# Interface chemistry of a minibinder against a bacterial DUF2442 domain-containing protein

The surface that the binder covers on this bacterial DUF2442 domain-containing protein is largely acidic, with a small hydrophobic patch on its strands bordered by polar and charged side chains. The binder, 66 residues long, lays two helices across it. All structures and binding outcomes described here come from computation, and none has been measured.

Target sequence: MSTYTFPREARIHQVRFDNECIHVKLLDGRVISVPLQWIPTLYNAMPEEREKYEINQNRTMIIWDPDRSTINDEVSIADYIEQKKEIPNVWS

Starting binder sequence: PLEGLSPVERDFYDFLVKTARTYARKRRRYEAAAGEEEGRREIVAEFMNELSIILKNYLKRLRKHA

The two are predicted to dock like this:
Amino acid sequence: MSTYTFPREARIHQVRFDNECIHVKLLDGRVISVPLQWIPTLYNAMPEEREKYEINQNRTMIIWDPDRSTINDEVSIADYIEQKKEIPNVWS
Amino acid sequence: PLEGLSPVERDFYDFLVKTARTYARKRRRYEAAAGEEEGRREIVAEFMNELSIILKNYLKRLRKHA
Repeated sequence: MSTYTFPREARIHQVRFDNECIHVKLLDGRVISVPLQWIPTLYNAMPEEREKYEINQNRTMIIWDPDRSTINDEVSIADYIEQKKEIPNVWS
Repeated sequence: PLEGLSPVERDFYDFLVKTARTYARKRRRYEAAAGEEEGRREIVAEFMNELSIILKNYLKRLRKHA
């Protein structure tokens, strides 16, 4: 904080899914868990299609390429950090 | 109403919404970085990268909808 004059965006390390959530582990060690219901394109897709994601070079977005998946969406992880401070699971 | 949009119009609307949401988030960070030009340039570069992704997928959807 004292060495930074502006907030930096979270950077994705690893993504995994279970039946209810997408779980995103960040490079700084935080885990962000977002209910799939908040992202209808993921919620309505088969689990196998959720696994066909890419992460951009800056590691700020999870991308489903419409040429390779039935899912046609992209998610900026920062949208779920500032707006949702409470995460239902143990790791918030 | 949004329910009456053609697939092409819906895709363009979705592109605009995602772009605006991304811009709003970057703008807030940009304002917080007042007086820090290097930090502001980083924020703009991140915005451009994310916008290019949103645009690329939009263009692929447009091609598929024909």

In the starting model, binder I53 rests on the hydrophobic patch, target M61 and I63. The binder's first helix presents K18, R25, K26 and R29 to target carboxylates, while its second pairs E46 with target R11 and K60 with target D65 and D67. A script chooses the changes, and each variant is built on and compared with the baseline, the best design so far. Changes always refer to binder positions.

## 1. R28Y, G39P and K60F

Binder R28, in the first helix, has no stable partner. In the second, G39 grazes target F6, and K60 lies against the target's D65–P66–D67 loop, forming salt bridges with both aspartates.

The variant scores far below the baseline and cannot be placed on the target with confidence. Lost charge pairing or a helix distorted by proline could be responsible, but the changes are not separated.

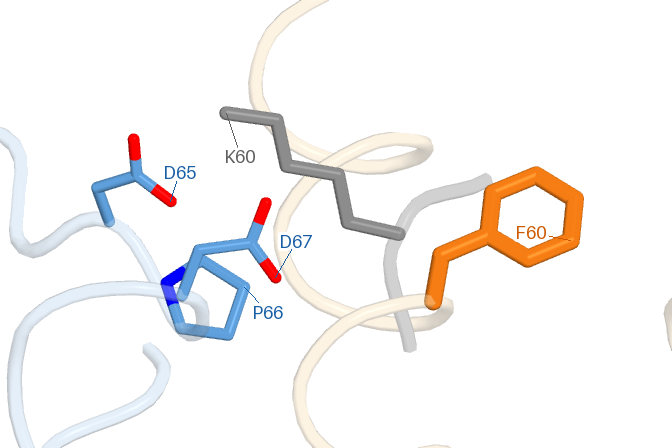
K60F near target D65, P66 and D67, with the variant overlaid on the earlier pose; the old side chain is gray, the new one orange and target residues blue. Throughout, dashed lines are the polar contacts of just the one model drawn; the description keeps to bonds found in a majority of the models.

## 2. E50Q

Binder E50, in the second helix, hydrogen-bonds to target T60 and rests against target M61, close to the like charge of target E9.

The predicted loss is large, and no reliable binding arrangement emerges. Glutamine keeps nearly the same shape, so the carboxylate's charge or its ability to accept hydrogen bonds probably outweighs any repulsion.

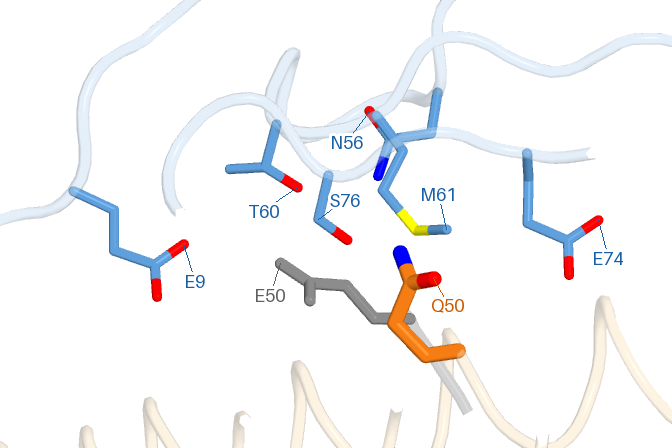
E50Q overlaid on the earlier pose, with target E9, T60, M61 and S76 among the residues drawn.

## 3. R21Q, R28V and E50R

In the binder's first helix, R21 only brushes target D79 and R28 has no lasting contact. Binder E50 engages target T60 and M61.

This combination underperforms severely in silico, leaving its position on the target uncertain. Removal of the E50 carboxylate is a likely cause given variant 2, although the other changes may contribute.

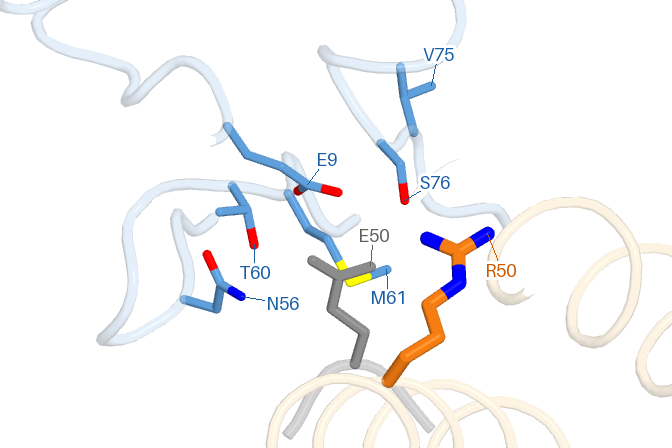
E50R overlaid on the earlier pose, near target E9, T60, M61 and S76.

## 4. R28P and A32I

Both positions lie in the binder's first helix, and neither touches the target consistently.

The variant scores far below the baseline, with no dependable pose. Lost side-chain contacts cannot explain this. Proline lacks the backbone hydrogen-bond donor that a helix needs, so it may disrupt the segment carrying binder R25 and R29.

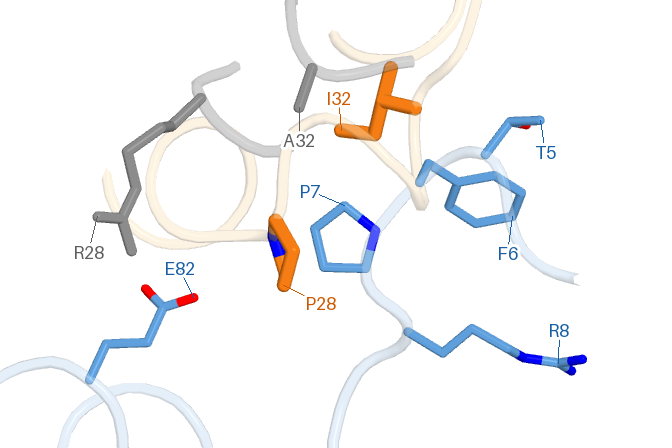
R28P and A32I overlaid on the earlier pose, beside target T5 to R8 and E82.

## 5. K26Y

Binder K26, in the first helix, leans on target E9 and forms a salt bridge with it.

The variant outperforms the starting design in silico and becomes the baseline. Y26 only skims target T60. Elsewhere, binder E50 gains a hydrogen bond to target S76 and is no longer close to target E9, while binder R63 loses its salt bridge to target D67. The benefit may therefore be indirect, arising from a better setting for E50.

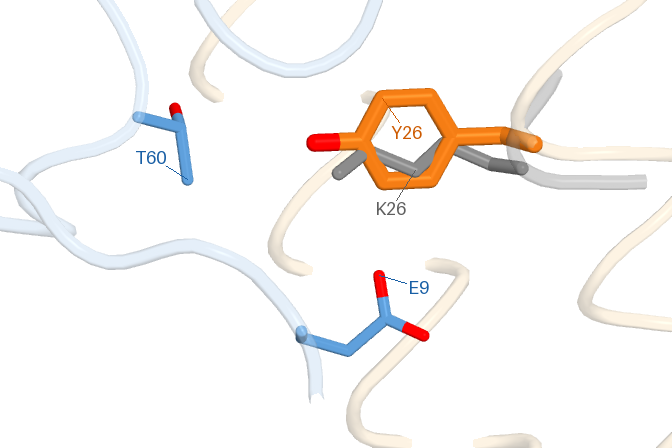
K26Y with target E9 and T60.

## 6. E9Q, R10A and N49D

The binder's own E9 and R10, in the first helix, have no regular target partners. Its N49, in the second, hydrogen-bonds to target N56 and N58.

A predicted gain follows, and all three changes are carried forward. D49 keeps the same partners, Q9 and A10 remain unengaged, and binder D14 comes near the like charge of target E74. Aspartate may accept hydrogen bonds from the target amides more strongly, but the contacts do not identify the source of the gain.

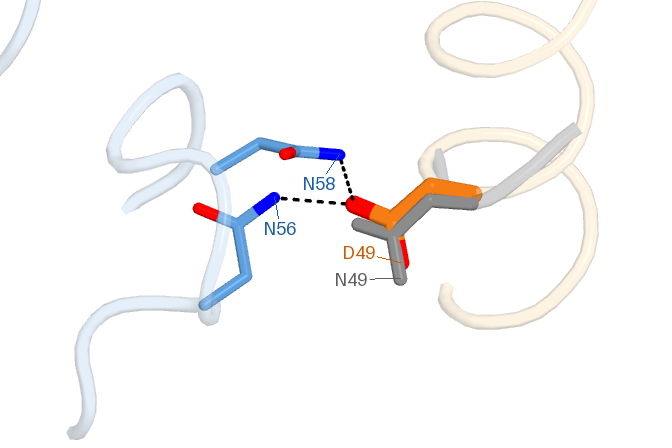
N49D with target N56 and N58.

## 7. R27A

Binder R27 sits in the first helix without a persistent target contact.

The variant scores level with the baseline and is not retained. Alanine also finds no partner, suggesting that the arginine is dispensable.

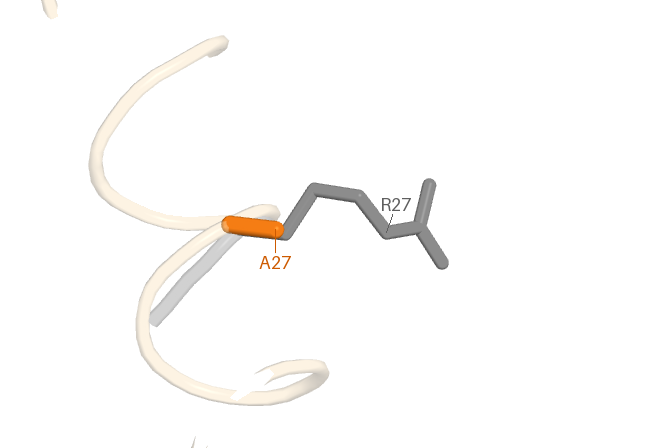
R27A, with no target residue near enough to draw.

## 8. L16T, R27A and R29M

Of these first-helix binder residues, only R29 engages the target steadily. It packs and forms a salt bridge with target E9, though it also lies near positively charged target R11.

The result is a predicted loss. M29 merely grazes target F6, and T16 and A27 stay off the interface. Since R27A alone is neutral, the likely causes are the missing salt bridge or a helix weakened by the β-branched threonine.

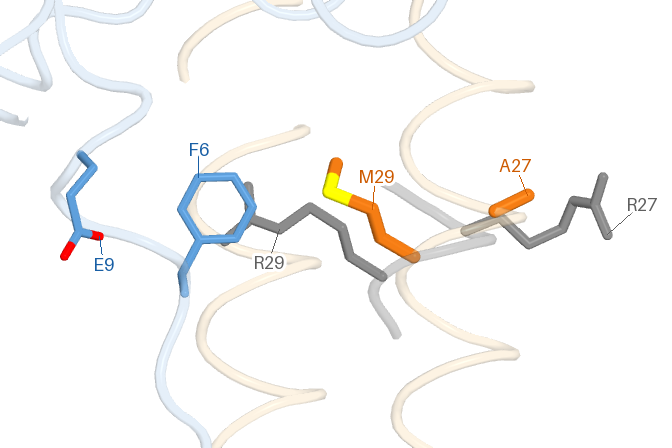
R29M and R27A with target F6 and E9.

## 9. R28A

Binder R28 has no settled target partner in the baseline.

Predicted binding is essentially unchanged, and the baseline stands. A28 is likewise unengaged, which suggests that simply losing this arginine does not account for variants 1, 3 and 4.

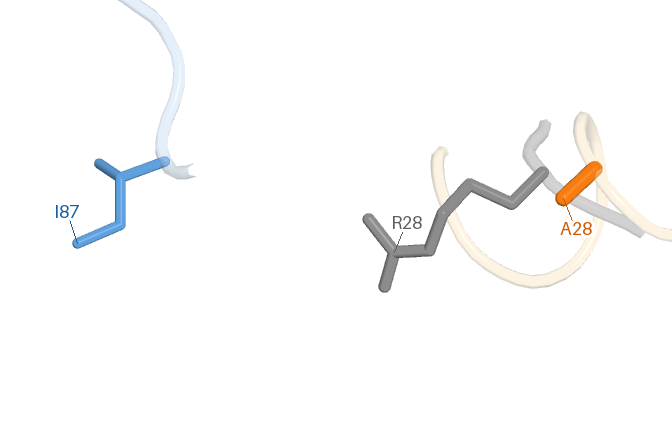
R28A with target I87.

## 10. R28E and E36R

These changes reverse the charges of binder R28 and of E36, in the connecting loop. Neither residue holds a target contact.

The variant performs on a par with the baseline in silico and is set aside. E28 stays free and R36 only brushes target Y4, so charge at these peripheral sites appears to matter little.

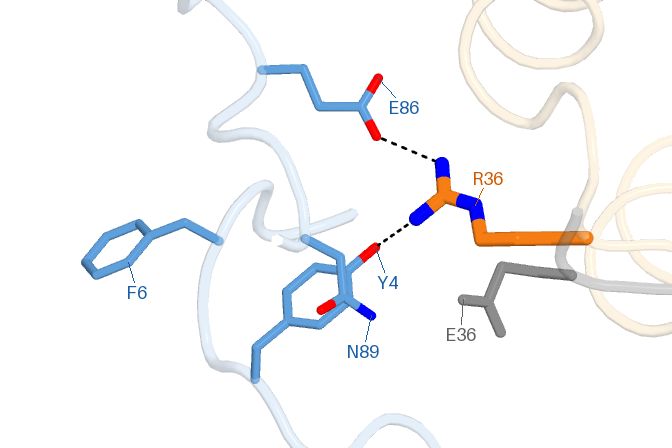
E36R with target Y4, F6, E86 and N89.

## 11. R29Y, D49L and R61L

Binder R29 pairs with target E9, and binder D49 hydrogen-bonds to target N56 and N58. Binder R61, late in the second helix, packs and hydrogen-bonds with target N72 and forms a salt bridge with target E74.

The variant scores far below the baseline, and its pose shifts. Y29 meets target P7 and hydrogen-bonds to target E9, but L49 scarcely reaches target N58 and L61 keeps only its packing against target N72. Binder E50 also loses its bond to target S76. The new packing probably cannot repay the combined loss of polar interactions.

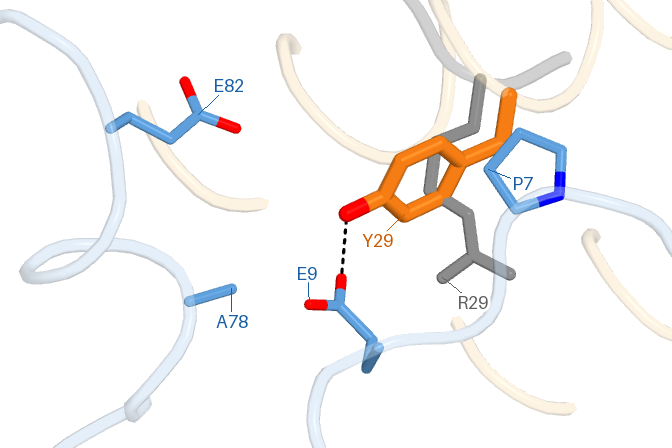
R29Y with target P7, E9, A78 and E82.

## 12. R25G and I53N

Binder R25 rests on target A78 and pairs with target D79, while binder I53 covers target N56, M61 and I63.

The pair underperforms in silico, with the binder repositioned. G25 holds no contact, and N53 keeps only target I63. A polar amide plausibly suits the hydrophobic patch poorly, and glycine both removes a salt bridge and tends to loosen helices. Either change could explain the loss.

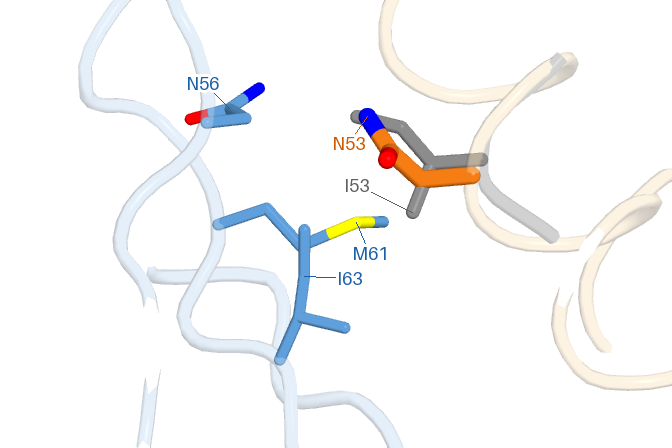
I53N with target N56, M61 and I63.

## 13. D49A and E50K

Binder D49 hydrogen-bonds to target N56 and N58. Its neighbour E50 does so with target T60 and S76 while lying against target M61.

A large predicted loss results. In a shifted pose, A49 hardly touches target M61, while K50 packs there and bonds to target S76 and the backbone of target E74. Binder K18 loses its salt bridge to target D73. As in variants 2 and 3, the missing carboxylate at position 50 is a probable cause, though D49A may add to it.

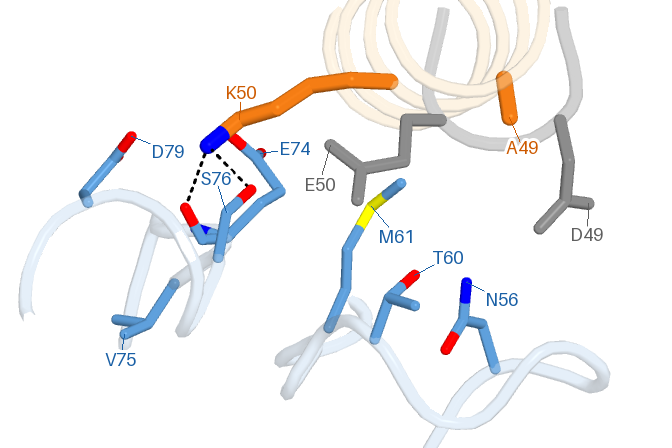
E50K and D49A among target residues including N56, T60, M61, E74 and S76.

## 14. E36P, E46Q and R61Q

Binder E36 is free of the target. In the second helix, E46 pairs with target R11, and R61 engages target N72 and E74.

The variant scores below the baseline. P36 remains free, Q46 hydrogen-bonds to target E9, and Q61 retains only packing against target N72. Neutral amides seem to be poor substitutes for these salt bridges, but no single change is isolated.

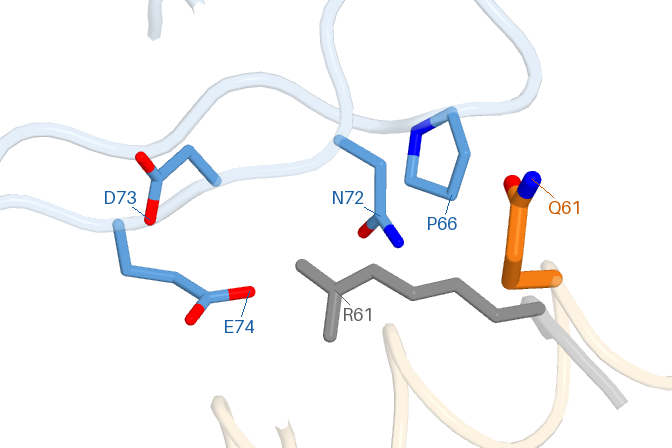
R61Q with target P66, N72, D73 and E74.

## 15. L51I

Binder L51, in the second helix, makes no sustained contact with the target.

There is no appreciable predicted gain or loss, and leucine is kept. Isoleucine also stays out of the interface and presumably fills a similar hydrophobic role.

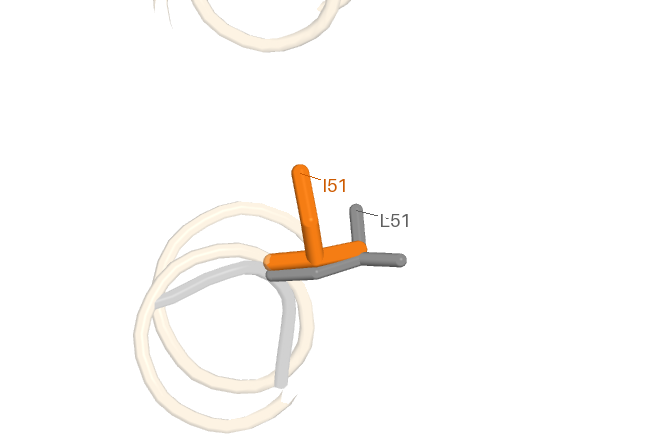
L51I, with no target residue within drawing range.

## 16. R29P and R61Y

Binder R29 and R61 form salt bridges with target E9 and E74, respectively, and R61 also hydrogen-bonds to target N72.

The variant underperforms the baseline in silico. P29 settles against target F6, and Y61 makes only glancing contact with target N72. Removing positive charges from this acidic interface is the likely cost, perhaps compounded by proline in a helix.

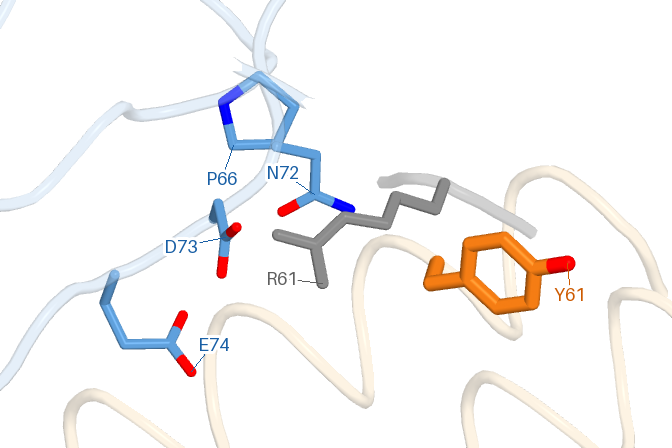
R61Y with target P66, N72, D73 and E74.

## 17. D49S and N57M

In the binder's second helix, D49 hydrogen-bonds to target N56 and N58, and N57 to target E74.

The variant scores above the baseline and replaces it. S49 only grazes target N58, whereas M57 nestles among target I63, D65, P66, N72, D73 and E74. The long, flexible methionine probably extends the hydrophobic contact beside binder I53 enough to outweigh the lost hydrogen bonds, although neither change is tested alone.

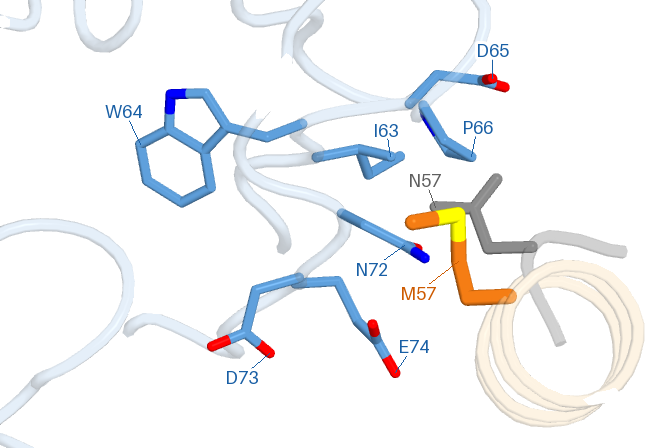
N57M with target I63 to P66 and N72 to E74.

## The resulting design and the target's preferences

Variant 17 is the best design overall and scores far above the start in silico. It carries E9Q, R10A, K26Y, N49S (by way of D49) and N57M, and its interface is predicted with confidence.

Final binder sequence: PLEGLSPVQADFYDFLVKTARTYARYRRRYEAAAGEEEGRREIVAEFMSELSIILKMYLKRLRKHA

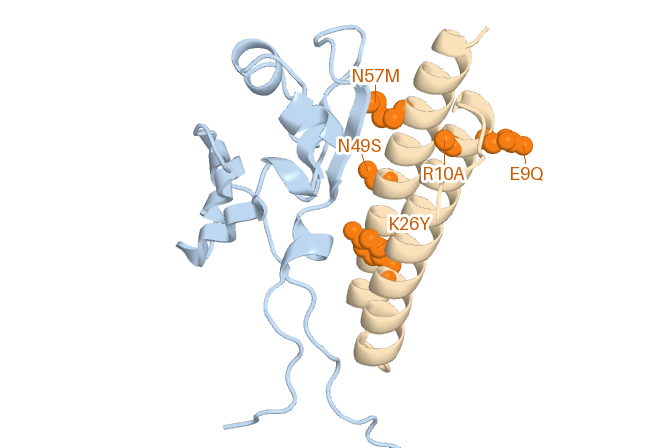
The whole final complex, with the target pale blue, the binder pale orange and side chains that differ from the start as orange spheres.

The predictions favor glutamate at binder position 50, accepting hydrogen bonds from target T60 and S76. This is the clearest preference, since even glutamine brings a large predicted loss. Further along that helix they favor hydrophobic side chains, with I53 over target M61 and I63 and M57 reaching target I63 and P66, although this evidence comes from combined changes.

Around that centre, the models favor complementary charge. Binder K18 and R61 meet target D73 or E74, binder R21 and R25 meet target D79, and binder K60 meets target D65 and D67. Binder R29 and E46 pair with target E9 and R11, respectively. Not every polar contact is needed: tyrosine outperforms lysine at binder position 26, and serine is accommodated at 49. Binder positions 27, 28, 36 and 51 tolerate some substitution, though R28 pairs with target E82 in the final model.

The predictions argue against replacing the binder's E50 carboxylate and, less directly, against putting proline or glycine within its helices, making position 53 polar, or stripping the charges at positions 25, 29, 46, 60 and 61.